# Designing a minibinder for cyclic pyranopterin monophosphate synthase

The target is cyclic pyranopterin monophosphate synthase, an enzyme of molybdenum cofactor biosynthesis. The site was a mostly helical surface that mixed hydrophobic side chains with lysines and glutamines and included a short loop.

Target sequence: MLTHIDTNGNAQMVDITEKNITQRLALATGLINMKYETLSLIQSQGHKKGDVLTVAKIAGIQAAKNTSNLIPLCHPISITGIEINFIIDMSASSITCTAKVECAGQTGVEMEALAAVSICLLTIYDMCKAVDRGMCISEIKLLEKSGGKAGDWMAR

Starting binder, 63 residues: MLDTPEKLLGFLRLYRQIEPEEVEAREEAKSVLRRMVAILREQERKNGIDYGVDYDAILRELQ

Computed backbone of the complex, before any changes:
Amino acid sequence: MLTHIDTNGNAQMVDITEKNITQRLALATGLINMKYETLSLIQSQGHKKGDVLTVAKIAGIQAAKNTSNLIPLCHPISITGIEINFIIDMSASSITCTAKVECAGQTGVEMEALAAVSICLLTIYDMCKAVDRGMCISEIKLLEKSGGKAGDWMAR
Amino acid sequence: MLDTPEKLLGFLRLYRQIEPEEVEAREEAKSVLRRMVAILREQERKNGIDYGVDYDAILRELQ
Repeated sequence: MLTHIDTNGNAQMVDITEKNITQRLALATGLINMKYETLSLIQSQGHKKGDVLTVAKIAGIQAAKNTSNLIPLCHPISITGIEINFIIDMSASSITCTAKVECAGQTGVEMEALAAVSICLLTIYDMCKAVDRGMCISEIKLLEKSGGKAGDWMAR
Repeated sequence: MLDTPEKLLGFLRLYRQIEPEEVEAREEAKSVLRRMVAILREQERKNGIDYGVDYDAILRELQ
């Protein structure tokens, strides 16, 4: 409904126009800890570096696209960009996953970014569980969002 | 890790879900799948094992 009258007394249609499609971005992160030996195997198991991580990345991309099928209150969203990165920390025996998801739409993509990270880390767990059932997934959280009516947000 | 027939077939199912226009993701998946096939075929040859996997059909799909 119209909520504003301009200085000439005319009904203002700007609020309706401002609900049009906008660019939206979300960035999420999460962590998986494991034994040093497990991490070494991920890096060197007869494959070029990152084959396990490549499988995980592709699983995460598909999870972001299918989030509404898993989280019933999320609406289907047409994602325009997904970027997933891993940071390996040998001294902490951990892998950090980040997912950046973009769309042009009327809703944010926070859940898509979180789902992508979650499934990436679960996929790493599943592929490595025969050698390390003690792996721990933690710190899955939103780092940043932008676009939309609520404006931008960044974690501290 | 990536050296069981179950993992090969599981990743093949995921590969089939990648959209054709996602060229980079498809090529990365194909590359990993080819290495998994090579590993399993060598295991079968070395250990006299038959996993029952039609590797030639998989490799044709990845062309």

All structures and binding outcomes here were computed, not measured. Each candidate was made from the working design, the best one up to that point, and compared with it.

## 1. L2H + K7I

Binder Leu2 lay against the target's His47, Asp51, Val52, Val55 and Met127, and binder Lys7 also touched Met127. Against the working design, this pair likely lost on binding by a wide margin. The model could not place the candidate reliably. A polar ring may have suited the leucine's largely hydrophobic surroundings poorly, though either substitution could have been responsible.

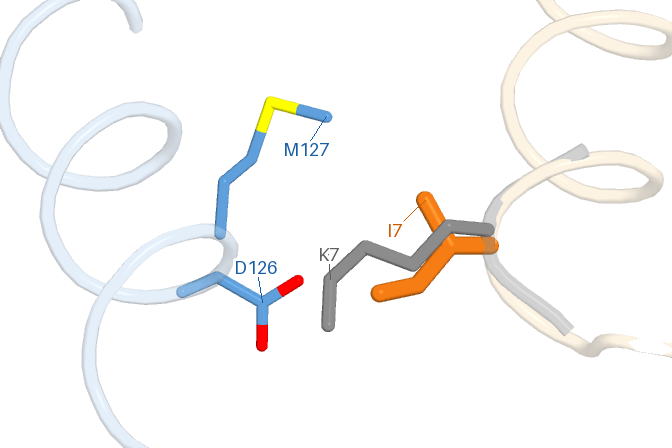
K7I overlaid on the earlier pose near Asp126 and Met127, with the old side chain gray, the new one orange and target residues blue. These views use one predicted model apiece and draw its polar contacts as dashes; the discussion ignores those that don't recur across predictions.

## 2. L2M + E19N + E22Q

Alongside Leu2, this candidate replaced binder Glu19, which grazed target Lys65, and Glu22, which formed a salt bridge with it. Predicted binding was greatly diminished, and no dependable pose emerged. Methionine kept position 2 hydrophobic, but its different shape or the removal of negative charge near Lys65 may have been costly.

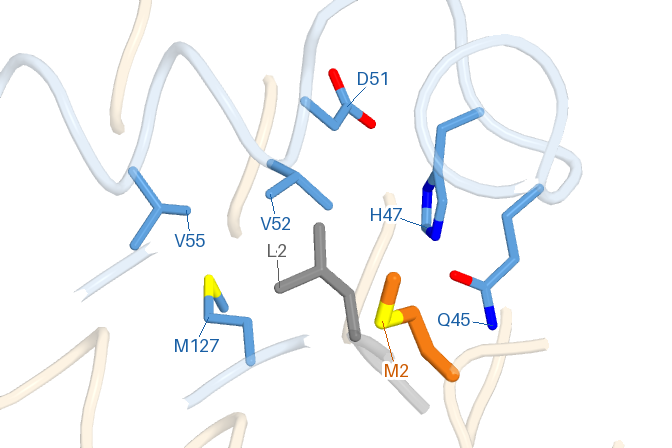
L2M overlaid on the earlier pose near target His47, Val52, Val55 and Met127.

## 3. L2T + L14Q

Leu2 was changed together with binder Leu14, which rested on target Ile58, Ala59 and Gln62. Predicted affinity fell sharply. The placement was again uncertain, plausibly because two leucines covering hydrophobic surface had both become polar.

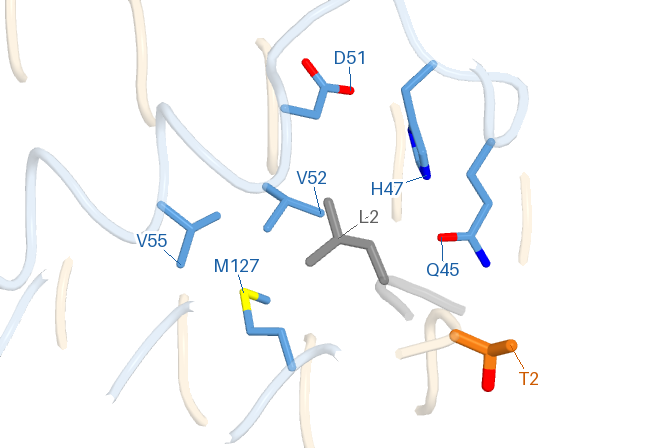
L2T overlaid on the earlier pose near target His47, Val52, Val55 and Met127.

## 4. L2V + V32I + I39T

Besides Leu2, these substitutions replaced binder Val32, beside target Asp51 and Thr54, and Ile39, against target His47. They produced a loss in modelled binding. Val2 only brushed target Met127 and Ala130, and Thr39 only brushed Lys48. Binder Ile32 added contact with target Val55, and binder Asp3 paired with Lys48, but binder Glu28 lost its salt bridge to Lys57. Poorer coverage around position 2 may have outweighed the additions.

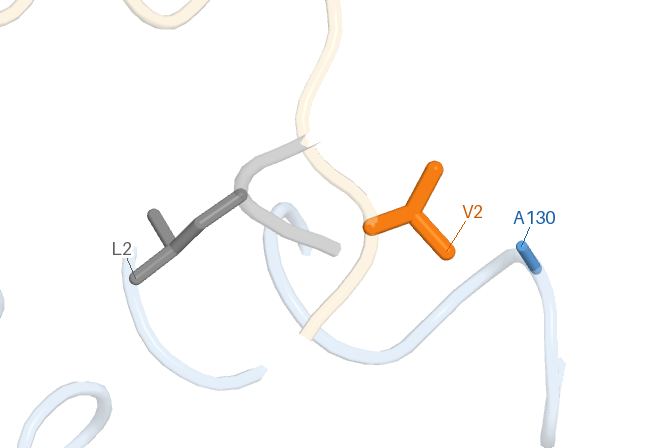
L2V near target Ala130, with the old binder overlaid on the new pose.

## 5. A25Q

Ala25, in the binder's second helix, made only glancing contact with target Ile58. Predicted binding after A25Q was stronger, and this became the working design. Gln25 lay against target Ile61 and hydrogen-bonded to Gln62. The longer side chain probably helped by reaching surface that alanine could not.

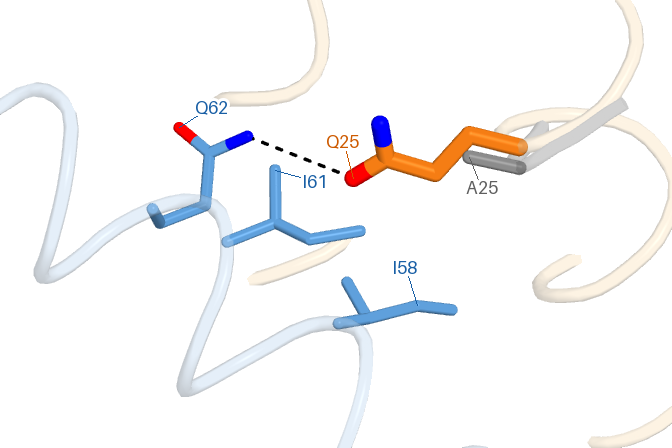
A25Q with target Ile58, Ile61 and Gln62.

## 6. L2E + K7F + E28K

Binder Leu2 and Lys7 shared target Met127, while Glu28 paired with target Lys57. Against the working design, this set likely lost heavily on binding. Phe7 touched target Val55 and Met127, but Glu2 kept only faint contacts and Lys28 lost the salt bridge. Putting a charge at a hydrophobic patch and reversing another beside a lysine were both plausible costs.

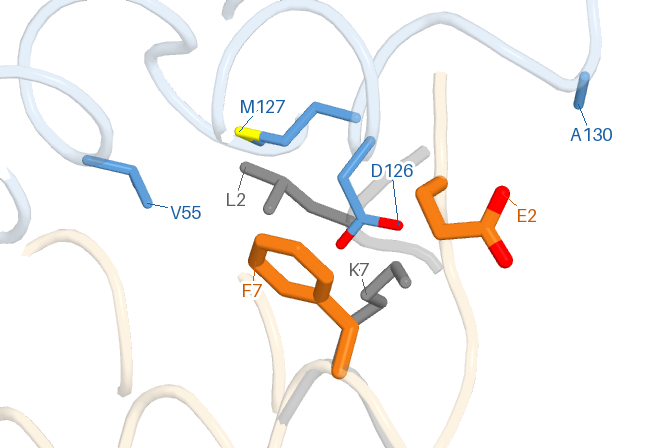
L2E and K7F near target Val55, Met127 and Ala130, with the old binder overlaid on the new pose.

## 7. E28H + V32H

Binder Glu28 supplied the salt bridge to target Lys57, and Val32 sat near target Thr54. Predicted binding was severely diminished, with no trustworthy placement. Histidine could not supply glutamate's negative charge, and its ring may have crowded the valine's space.

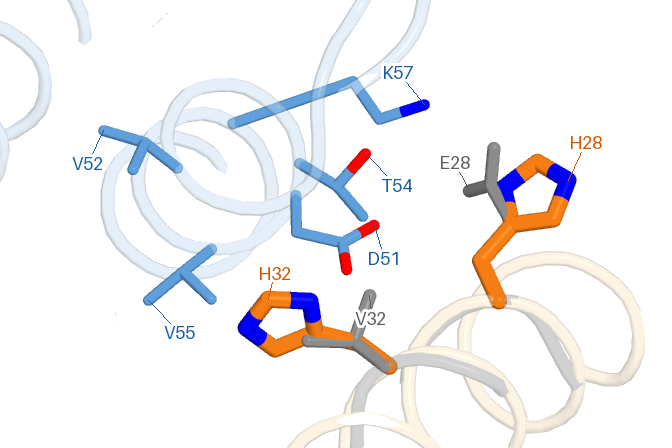
V32H and E28H overlaid on the earlier pose near target Asp51, Thr54 and Lys57.

## 8. F11V + I39Y

Binder Phe11 covered target Val55 and Ile58, while Ile39 by now had no consistent partner. Predicted affinity rose, and both substitutions were carried forward. Val11 kept only Val55, and Tyr39 settled against target Lys49. Binder Met1 and Leu14 also shed some contacts. An aromatic ring can lie favorably along a lysine's aliphatic stem, and the smaller valine may have eased the fit, but neither was tested alone.

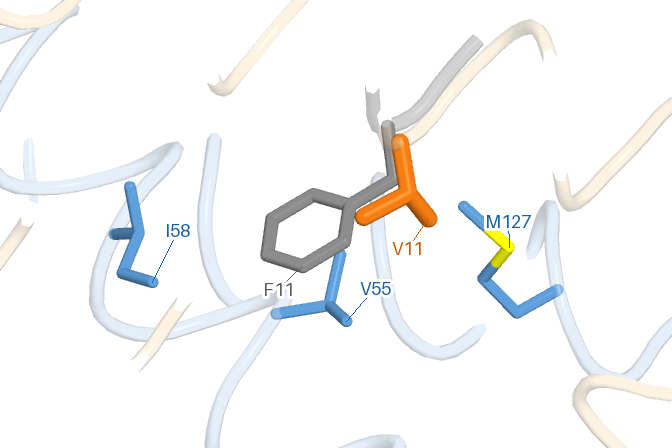
F11V with target Val55, Ile58 and Met127.

## 9. L62I

Leu62, in the binder's third helix, had no persistent contact with the target. L62I produced no net change in predicted binding and was not kept. Isoleucine made no lasting contact either, which fitted a conservative swap away from the interface.

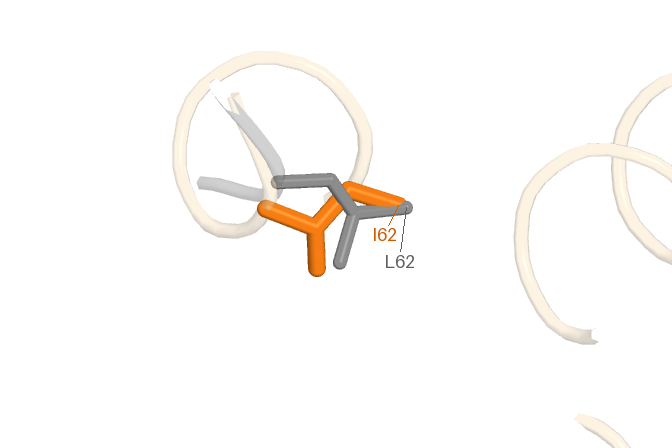
L62I, with no target residue close enough to draw.

## 10. L9E + Q17N + S31A

Binder Leu9 and Ser31 had no regular target partners, and Gln17 skimmed target Gln62. Predicted binding was about the same, so the working design stayed. The new residues were just as peripheral. A hydrogen bond appeared between binder Arg35 and the backbone of target His47, without evident benefit.

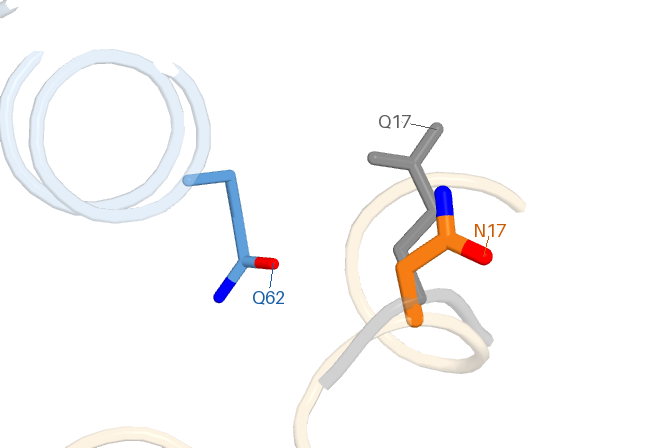
Q17N with target Gln62.

## 11. L2F + E22D + V32D

Binder Leu2 lay on target Gly50, Asp51, Val52 and Met127, Glu22 paired with Lys65, and Val32 touched Thr54. Against the working design, the trio likely lost on binding by a large margin. The binder took a different pose, with Phe2 and Asp22 disengaged and Asp32 paired with target Lys129. Added bulk, a shorter acid or a charge replacing valine could each have unsettled the earlier arrangement.

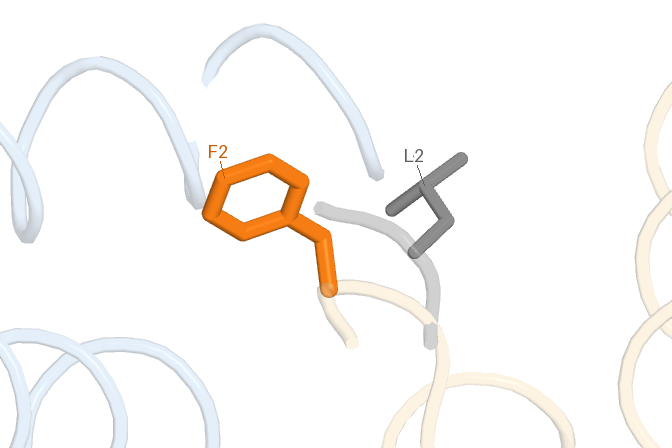
L2F with the old binder overlaid on the new pose and no target residue close enough to draw.

## 12. K7A + R35F

Binder Lys7 lay along target Met127 and hydrogen-bonded to its backbone, while Arg35 hovered near target Gly46, His47, Lys48 and Gly50. Modelled binding was diminished. Phe35 rested on Lys48 and Gly50, and binder Met1, Leu2 and Leu14 gained contacts, but Ala7 no longer engaged the target. Losing the lysine's hold or the positive charge at 35 may have outweighed those gains.

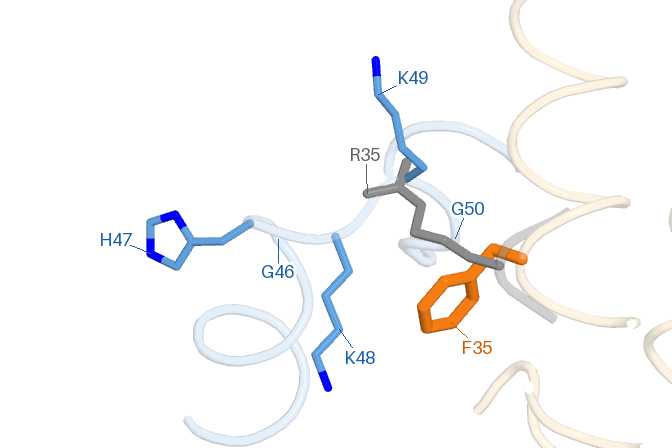
R35F with target Gly46, His47, Lys48, Lys49 and Gly50.

## 13. Q17N + R35K + Q43V

Binder Gln17 lightly touched target Gln62, Arg35 sat loosely near target His47 and Gly50, and Gln43 had no stable partner. Predicted affinity rose, and all three substitutions entered the working design.

Lys35 fitted against His47 and Gly50, while Asn17 and Val43 stayed peripheral. Binder Met1 gained a backbone hydrogen bond to target Met127, and Leu2 and Leu14 reached target Val55, although binder Gln25 lost its hydrogen bond. The slimmer lysine may have let the binder sit closer, but its share of the gain was not isolated.

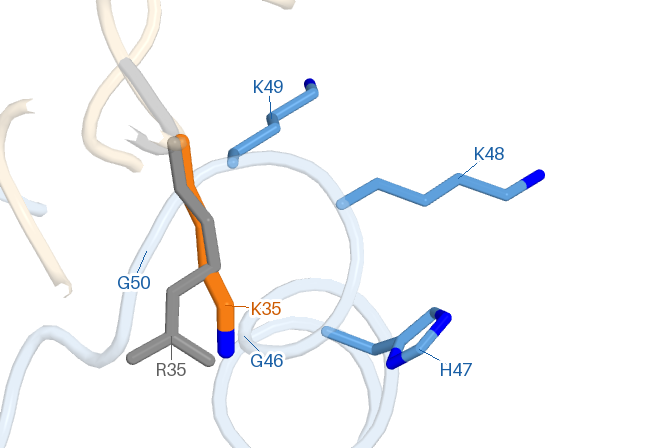
R35K with target Gly46, His47, Lys48, Lys49 and Gly50.

## 14. L2I + K35R + Y39I

Binder Leu2 touched target Gly50, Val52, Val55 and Met127, Lys35 met His47 and Gly50, and Tyr39 met Lys49. The substitutions produced a large loss in predicted binding. Ile2 kept only Met127, and Ile39 disengaged. Arg35 paired with target Asp51, but binder Asp3 lost its salt bridge to Lys49 and Met1 its backbone bond. Even leucine's isomer may have had the wrong shape here, though two reversions came with it.

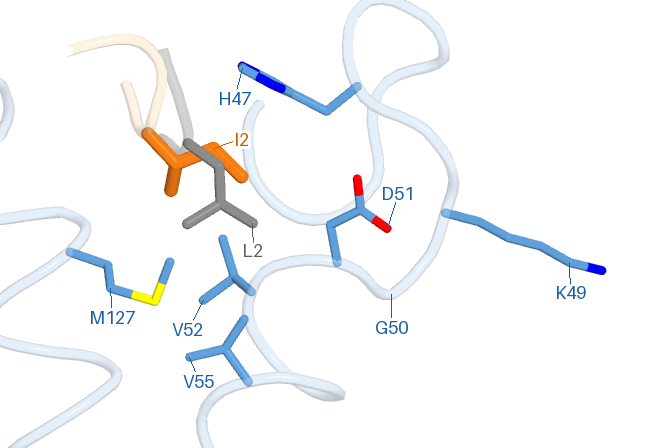
L2I with target Gly50, Val52, Val55 and Met127.

## 15. M1T + Q25Y

Binder Met1 nestled among target Leu41, Ile42, Gln45 and Cys128, and Gln25 lay on target Ile61. Predicted binding afterwards was much weaker. Tyr25 still touched Ile61. Thr1 hydrogen-bonded to Gln45 and kept the backbone bond to target Met127, but lost Leu41, Ile42 and Cys128. The vacated hydrophobic pocket seemed the likelier cause.

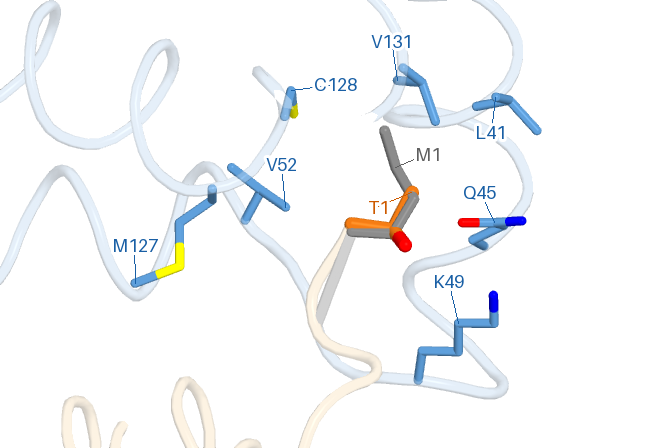
M1T with target Leu41, Gln45, Met127 and Cys128.

## 16. K35D

Binder Lys35 rested against target His47 and Gly50. Against the working design, K35D likely lost on binding. Asp35 merely skimmed target Lys48, Lys49 and Gly50, and binder Met1 gained target Val131 but lost its backbone bond. Despite the neighboring lysines, the acid formed no salt bridge, perhaps because it was too short.

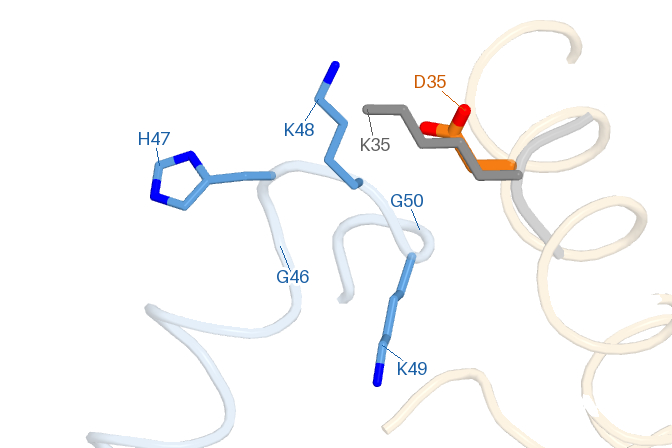
K35D with target His47, Lys48, Lys49 and Gly50.

## 17. N17M + Y39I

Binder Asn17 grazed target Gln62, and Tyr39 lay along target Lys49. Predicted binding was greatly diminished. Met17 made fuller contact with Gln62, and Ile39 still touched Lys49. However, binder Met1 lost its backbone bond, Leu2 left target Val55, and Asp3 stopped lying against Lys49. The local contacts did not explain the drop, though tyrosine may have helped seat the binder's N-terminus.

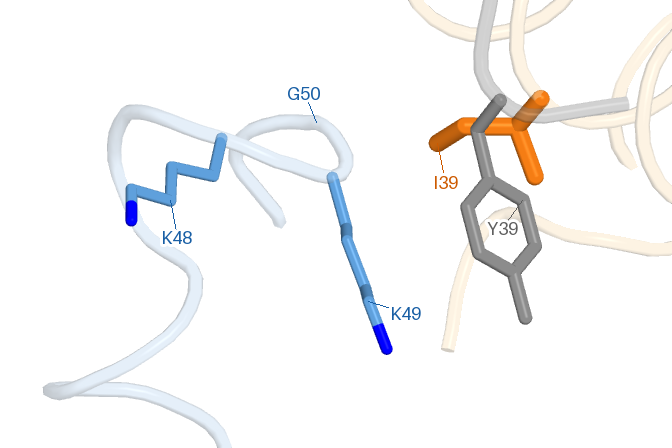
Y39I with target Lys48, Lys49 and Gly50.

## The resulting design

Candidate 13 was the best overall, carrying F11V + Q17N + A25Q + R35K + I39Y + Q43V. It had a confidently modelled interface and was predicted to bind far better than the starting binder.

Final sequence: MLDTPEKLLGVLRLYRNIEPEEVEQREEAKSVLRKMVAYLREVERKNGIDYGVDYDAILRELQ

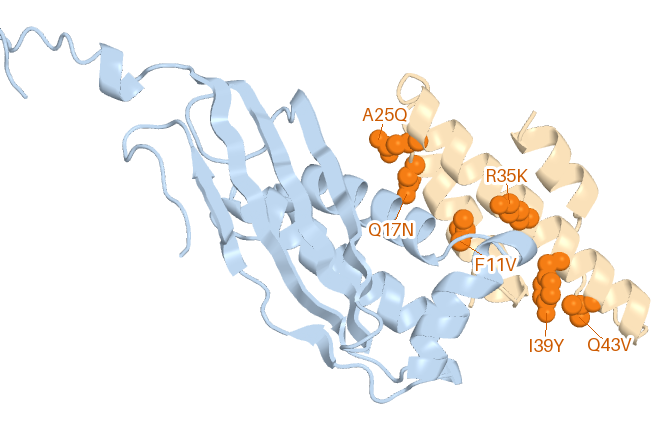
The final complex, with the target pale blue, the binder pale orange and side chains that differ from the start as orange spheres.

## What this target wants

The predictions favored a hydrophobic N-terminus on the binder, with Met1 among target Leu41, Ile42 and Cys128, and Leu2 across Val52, Val55 and Met127. Every candidate replacing Leu2 fared worse, although each also carried other substitutions. Binder Lys7 added a hold on Met127, while Val11, Leu14 and Ile18 covered the helical face around target Val55 and Ile58.

Around that core, the favored design paired binder acids with target lysines: Asp3 with Lys49, Glu22 with Lys65 and Glu28 with Lys57. It also used a glutamine at 25 to reach Ile61, a compact valine at 32 against Thr54, a lysine at 35 against His47 and Gly50, and a tyrosine at 39 along Lys49.

The predictions argued against aspartate at binder position 35. Less directly, they disfavored polar replacements for Met1, Leu2 or Leu14, removal of the paired acids, and a return to isoleucine at 39. A new hydrogen bond or salt bridge was no guarantee of better predicted binding when hydrophobic coverage was lost along the way.